The target is the flagellar protein FliJ from Oceanospirillales.

Target sequence: MKRSERLQVVLRLYQRREDQAAEVVSRARGELDEHERQLQQLVDYQRDYHDGANTPGRGVSMAQWRRLQDYIEQLRGIIAQQERQVGLARVELERAQSVWQNAHLERRSMESAIERISKLEQLEQSRQEQKMLDELIQQQQQRQRLQGEN

Starting binder: NGISWLIKINRKLLKVLRENRRRRARRLEASDDDDDDDDDDDLKEQIKQYDKIISALEAFEPELLKEYEAAAQQQAQQ

The predicted pose of the binder on its target:
């Protein structure tokens, strides 16, 4: 079995590592998207609140307004927490993408190495075949010369 | 009507907060039973913060409904 053919087994290992890294990227992307969706919901509520609170003629009592302001202040804490979760998810996605990029480059490097080894093996086989053919032709020509001197 | 608007926006916020709390609870249940996982402690604190504001908003809604009914009765008498 040629060395290039034995290395195909190792290449499949690199391909599996690349695929596993790609799965991690996909999960990290999903986590980021979900956290961003949650943040957008909270930001949209805060905007609706500000729009409604600044509309003249709403007629909310001062006591009701004060209680709502207390709840909205607590909401700011939850929004800040969600912003941290988005940041963490983004960092994790970047880390997963870097791991995938490295696995991808390693797989491509192994493929290139195997292609170079296979081409060298093919070239050496062709050289041996030409050498054998040249020897057979030379032997045939020498035999014909000896037979033609009778 | 400001009371009506306040009831509406209070219910909208409760819906969002309950959904986000539920997702965190599912994540906590799906994690391993390893007691030394710092991520689980962070999730528990986040859930506690959600529960605090949800409870406050849930207590607020009956007060708003009572005031809404009183305002509607006063308007009908005029």
């Amino acid at each position: 079995m040629k060395r290039s053919e034995r290395l195909q087994v190792v290449l499949r290992l690199y391909q599996r590592r690349e695929d596993q890294a790609a799965e991690v990227v996909s999960r990290a992307r999903g986590e980021l998207d979900e956290h961003e969706r949650q943040l957008q919901q909270l930001v949209d509520y805060q905007r609706d609140y500000h729009d409604g609170a600044n509309t003249p003629g709403r007629g909310v009592s001062m006591a009701q307004w004060r209680r709502l302001q207390d709840y909205i202040e607590q909401l700011r804490g939850i929004i800040a927490q969600q912003e941290r979760q988005v940041g963490l998810a983004r960092v994790e996605l970047e880390r997963a993408q870097s791991v995938w990029q490295n696995a991808h480059l390693e797989r491509r490097s192994m493929e290139s190495a195997i292609e170079r080894i296979s081409k060298l093996e093919q070239l050496e086989q062709s050289r041996q075949e030409q050498k054998m053919l040249d020897e057979l032709i030379q032997q045939q020509q020498q035999r014909q010369r000896l037979q033609g001197e009778n | 009507n400001g009371i009506s608007w306040l009831i509406k926006i209070n219910r909208k916020l409760l819906k969002v907060l309950r959904e986000n709390r539920r997702r965190r609870a599912r994540r906590l249940e799906a994690s391993d039973d390893d007691d030394d996982d710092d991520d689980d402690d962070d999730l528990k604190e986040q859930i506690k913060q959600y529960d605090k504001i949800i409870s406050a908003l849930e207590a607020f809604e009956p007060e708003l409904l009572k005031e809404y009914e009183a305002a509607a009765q006063q308007q009908a008498q005029q």

All structures and effects on binding described here come from computational prediction, not from experiments.

The first step, I9M/D39Q, is predicted to be beneficial and becomes the working design. On the binder's first helix, M9 keeps isoleucine's packing against target Y45 and D48, reaches Y49 as well, and adds a backbone hydrogen bond with Y45. Binder K12 also settles against that tyrosine. Position 39 has no lasting contact either way, so the longer, flexible methionine is the likelier contributor, though it is not tested alone.

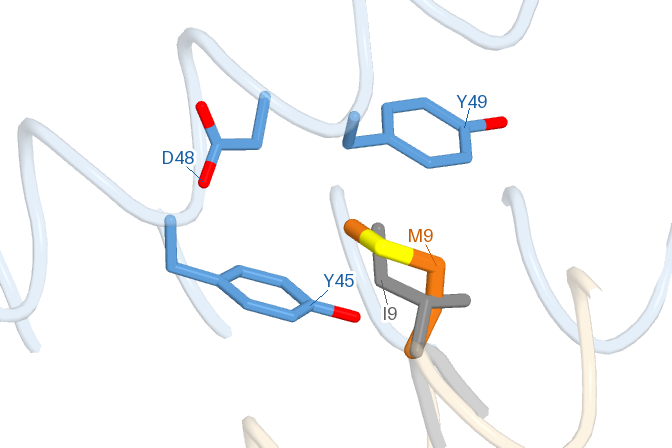
I9M beside target Y45, D48 and Y49, with the old side chain gray, the new one orange and target residues blue. Only one of the repeated predictions is pictured each time, with dashes for its possible hydrogen bonds; the discussion ignores those that don't recur across predictions.

With I3M/Y50A, the modelled interaction gets much weaker. Binder position 3 only grazes the target before and after. On the second helix, alanine cannot reach target I78 as Y50 does, and leaving that hydrophobic contact unreplaced may explain the loss.

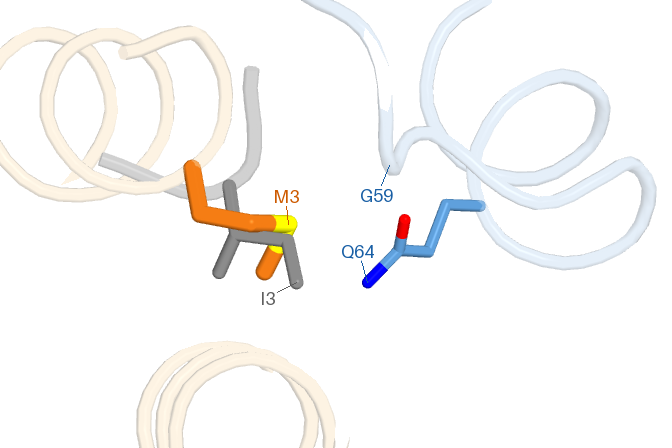
I3M near target G59 and Q64.

L6F/N20S/E63D is expected to be a far weaker binder. F6 trades contact with target Q64 for Y49 and A53, while D63 preserves the salt bridge to target R67. The short S20 largely lets go of target Q38, which also loses its hydrogen bond from binder R24. Either the bulkier ring or the looser hold on Q38 could be responsible.

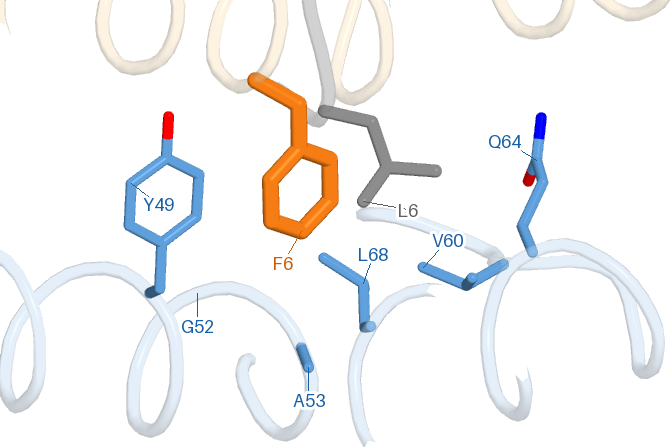
L6F among target Y49, A53, V60, Q64 and L68.

M9L/Y50V brings a large predicted loss. L9 still lies against target Y45, D48 and Y49, but without the backbone hydrogen bond, and V50 still meets target I78. Polar contacts rearrange too: binder N20, R24 and R27 give up links to target Q38 and E31, while new bonds form to target Q82 and Q85. Keeping the same packing partners is apparently not enough.

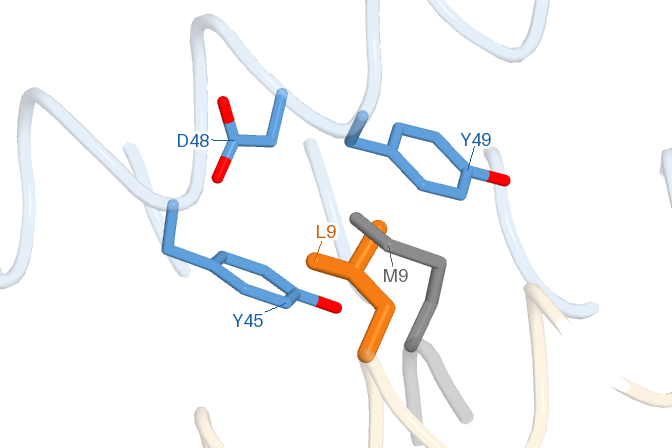
M9L with target Y45, D48 and Y49.

At the binder's N-terminus, N1W/G2W is predicted to be strongly deleterious. W1 finds no stable partner. W2 spreads across the target from A53 to W65, but glycine's backbone hydrogen bond with target R58 disappears, as does packing by binder F60 on target R67 and binder L64 on target Q64. The added bulk may disturb how this end sits.

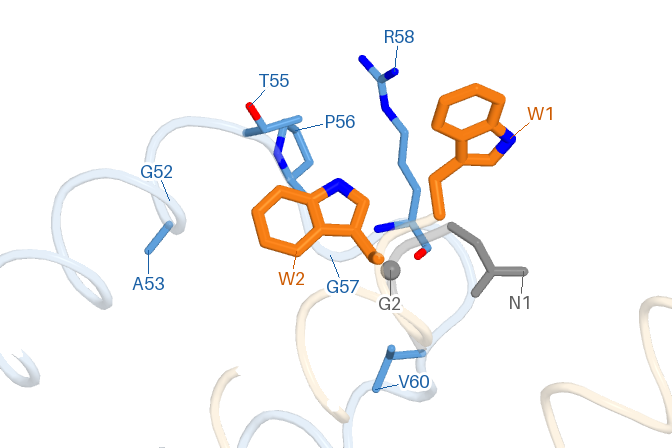
G2W and N1W by target A53, T55, P56, R58 and V60.

The modelled interaction weakens sharply with K12F/E67G. F12 stays against target Y45 but cannot replace lysine's salt bridge to target D48, and G67 has no side chain to hydrogen bond with target Q64. Each mutation removes a polar link, so their costs cannot be separated.

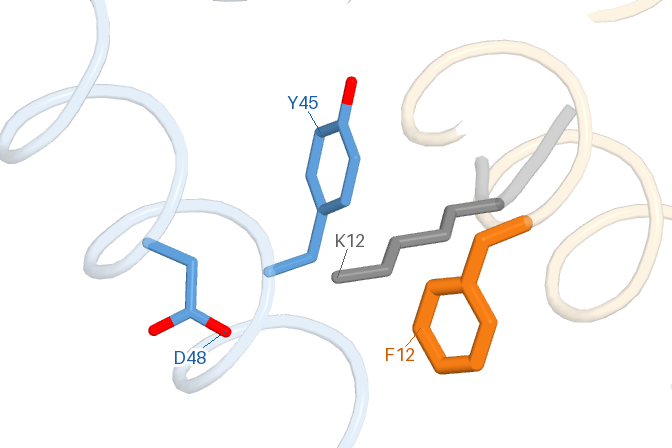
K12F next to target Y45 and D48.

R24L/F60M gives a much weaker predicted binder. Leucine forfeits arginine's hydrogen bonds to target Q38 and Q82. Where the F60 ring spans target Q64, R67 and Y71, methionine holds only Y71. The salt bridge from binder R27 to target E31 also goes, so both ends of the interface plausibly suffer.

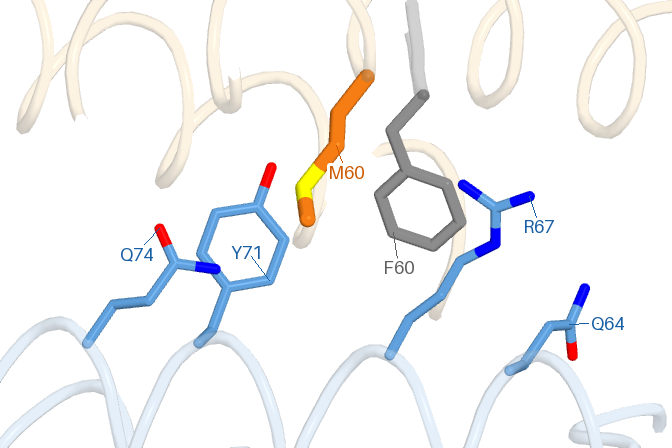
F60M facing target Q64, R67, Y71 and Q74.

N20T/Q46R/L57F is predicted to be deleterious. T20 and R46 retain their respective target partners, Q38 and Q81, and F57 adds target I72 to Y71. However, binder A56 loses its backbone hydrogen bond to Y71, and binder L64 leaves target Q64. Perhaps the larger ring nudges the second helix out of place.

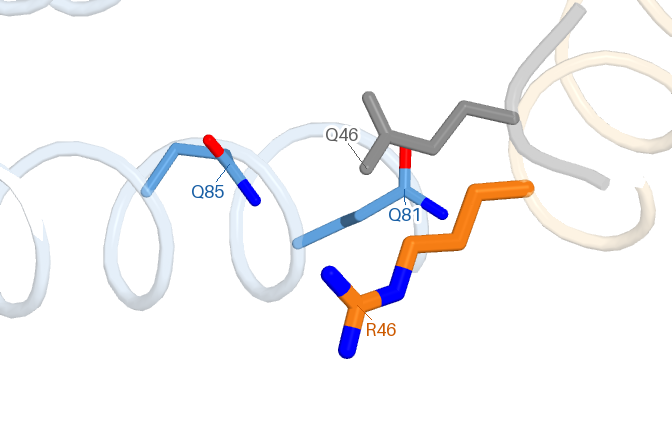
Q46R alongside target Q81 and Q85.

For G2L/W5Q/F60I, the predicted loss is large. The binder cannot be placed reliably, so there are no new contacts to interpret. In the working design, G2 bonds to the backbone of target R58, W5 covers target Y49 and G52, and F60 covers target Q64, R67 and Y71. Removing both rings probably strips away too much buried surface.

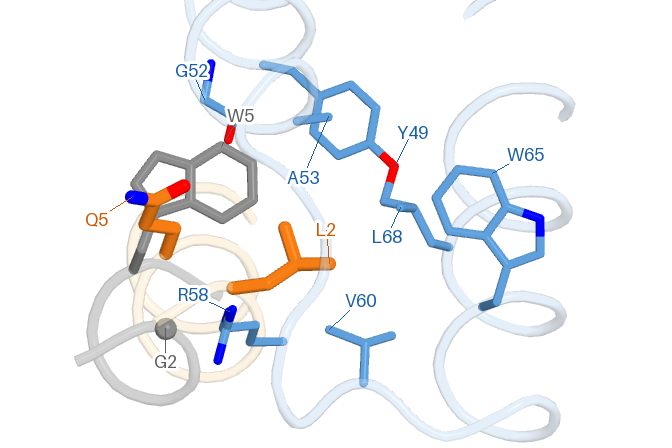
W5Q and G2L with target Y49, G52, R58 and V60.

E19L/Y50A/I53F is predicted to be neutral, and the working design stays as it is. Binder position 19 remains peripheral. A50 again abandons target I78, but one helical turn away F53 covers target Y71 in addition to Q74 and I78. That ring may compensate for the missing tyrosine, as may new hydrogen bonds from binder N20 to target Q38 and Q82.

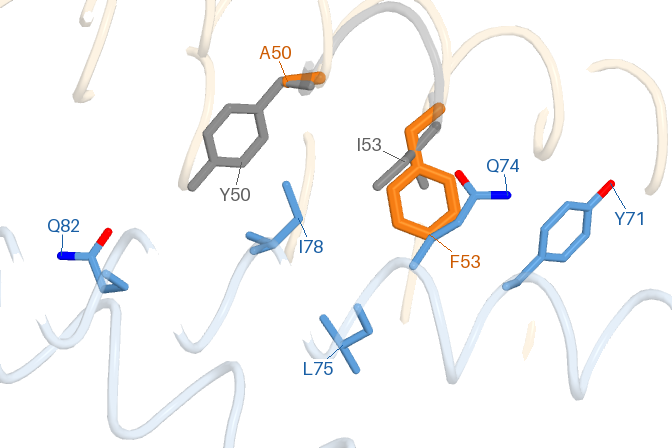
I53F and Y50A opposite target Y71, Q74, L75 and I78.

E19S/Q46M/L64M is expected to be a weaker binder. S19 gives up an already marginal contact, M46 extends from target Q81 to Q85, and M64 only brushes target Q64, where leucine rests against it. These small shifts do not clearly explain the result.

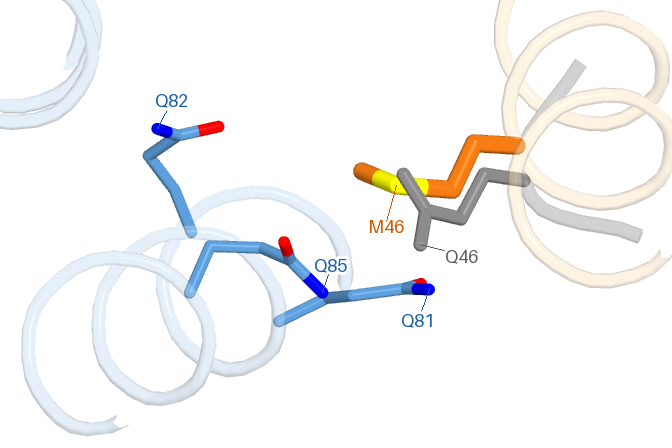
Q46M near target Q81, Q82 and Q85.

With M9S/R23L/Y50N, predicted binding falls steeply, and no trustworthy arrangement of the complex emerges. Serine and asparagine are small and polar, likely poor substitutes for M9 against target Y45 and Y49 and for Y50 against target I78. Leucine also lacks the charge that R23 offers target E31 and E34.

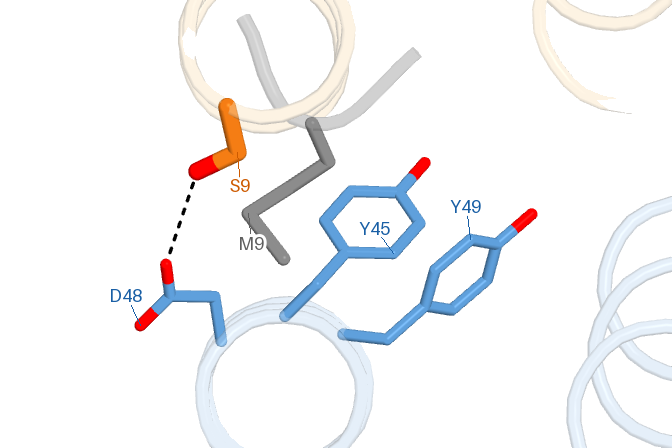
M9S beside target Y45, D48 and Y49.

L6H/E67Q yields a predicted gain and is carried into the working design. Leucine contacts target V60, Q64 and L68, whereas histidine leans toward the target loop at R58 and V60. Binder I3 gains a backbone hydrogen bond with R58, and binder F60 picks up target L68. Q67 keeps the hydrogen bond to target Q64, which needs no charge. Better seating against the loop is a reasonable guess at the cause.

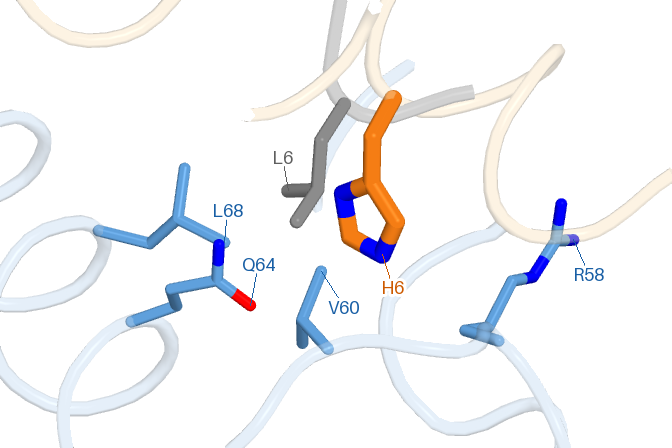
L6H with target R58, V60, Q64 and L68.

I3F/F60H/E63R makes the modelled interaction far weaker. F3 detaches from the target loop, and the smaller, more polar H60 keeps target R67 and Y71 but drops Q64 and L68. R63 replaces a salt bridge with a positive charge close to target R67, which should repel it. All three mutations could contribute.

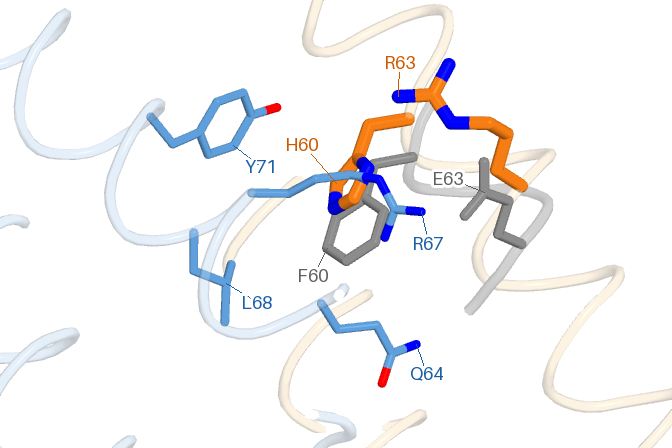
F60H and E63R against target Q64, R67, L68 and Y71.

Y50F/F60W is predicted to be highly deleterious. Both rings keep their predecessors' partners, so the local contacts explain little. Farther off, binder I3, L13 and R27 lose their respective links to target R58, L75 and E31. The larger indole or the missing hydroxyl may shift the overall fit.

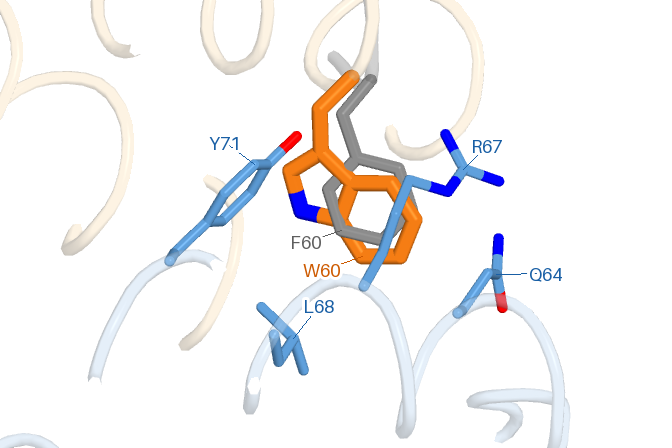
F60W amid target Q64, R67, L68 and Y71.

A large predicted loss follows M9Y/I53M. Y9 has the same neighbors as methionine, and M53 adds contacts with target L75 and I78. Yet binder K12 loses its salt bridge to target D48, and binder I3 its backbone bond to target R58. One reading is that a rigid ring at position 9 fits only at the expense of surrounding interactions.

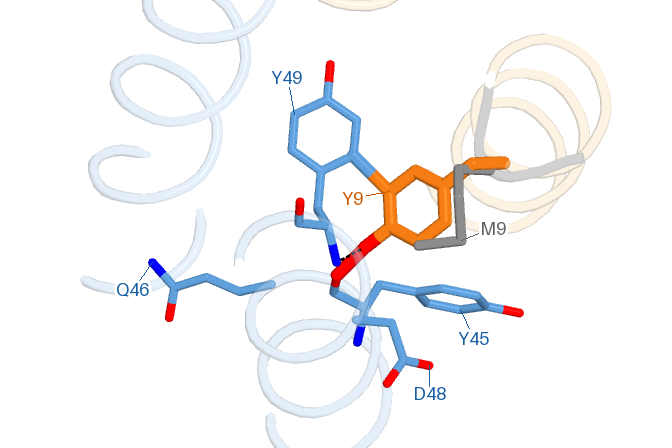
M9Y next to target Y45, Q46, D48 and Y49.

N10T/V16I/R23K is expected to be a stronger binder and takes over as the working design. I16, a carbon larger than valine, reaches target Y45 while keeping Q41. T10 remains marginal, and K23, like arginine, pairs with target E34 near the positive R37. Binder D42 and Q49 gain hydrogen bonds to target Q85 and the G77 backbone, respectively. Fuller packing around Y45 may help, though no mutation is isolated.

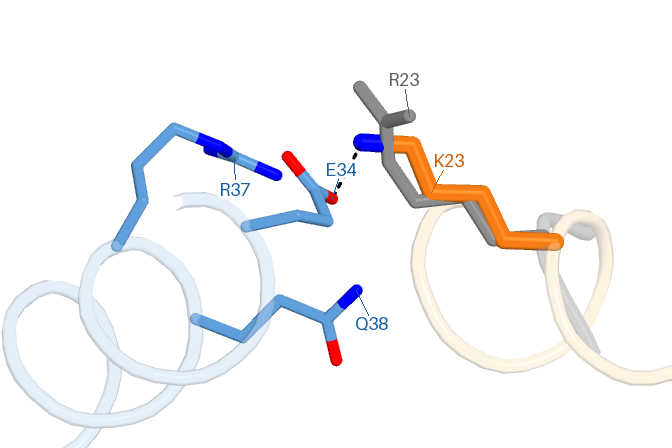
R23K by target E34, R37 and Q38.

With R27E/L64F, the modelled interaction gets weaker. F64 turns a glancing contact into packing against target V60, Q64 and L68, but E27 puts a negative charge beside target E31, where arginine forms a salt bridge. The charge reversal plausibly outweighs anything the ring adds.

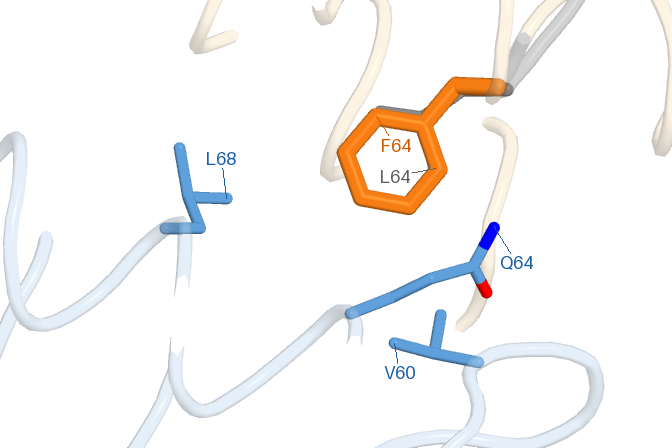
L64F near target V60, Q64 and L68.

The best design overall combines I9M/D39Q, L6H/E67Q and N10T/V16I/R23K. Its interface is modelled with confidence, and it is predicted to be a far stronger binder than the starting sequence.

Final binder: NGISWHIKMTRKLLKILRENRRKRARRLEASDDDDDDDQDDDLKEQIKQYDKIISALEAFEPELLKQYEAAAQQQAQQ

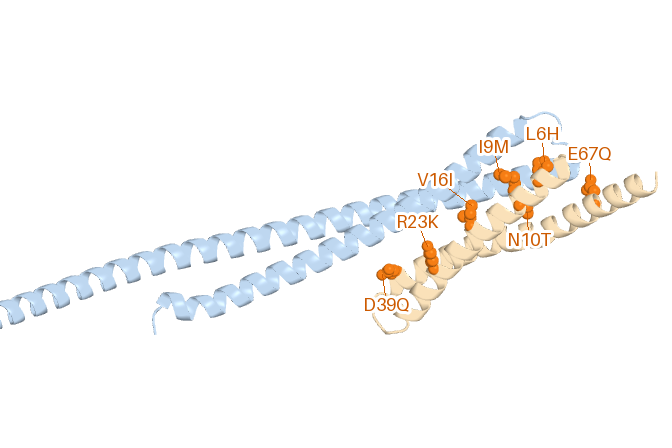
The final complex, with the target pale blue, the binder pale orange and side chains that differ from the start as orange spheres.

Against FliJ, the predictions favor two helices with a closely fitted hydrophobic face. On the first, W5, a flexible M9, L13 and I16 cover the region around target Y45 and Y49, while H6 meets the target's R58 to V60 loop. On the second, I53, L57 and F60 gather around target Y71, and Y50 covers target I78. Every variant replacing F60 fares much worse, and losing Y50 is tolerated only in the combination containing F53.

Around that face, the predictions favor complementary polar groups: positive side chains at binder 12, 23 and 27 for target D48, E34 and E31, an acid at 63 for target R67, and hydrogen bonding from R24 to target Q38 and Q82 and from Q67 to target Q64. They argue against reversing those charges, placing small polar residues in the core, or adding large rings simply to touch more surface. Because every step combines mutations, these preferences for individual positions remain inferences.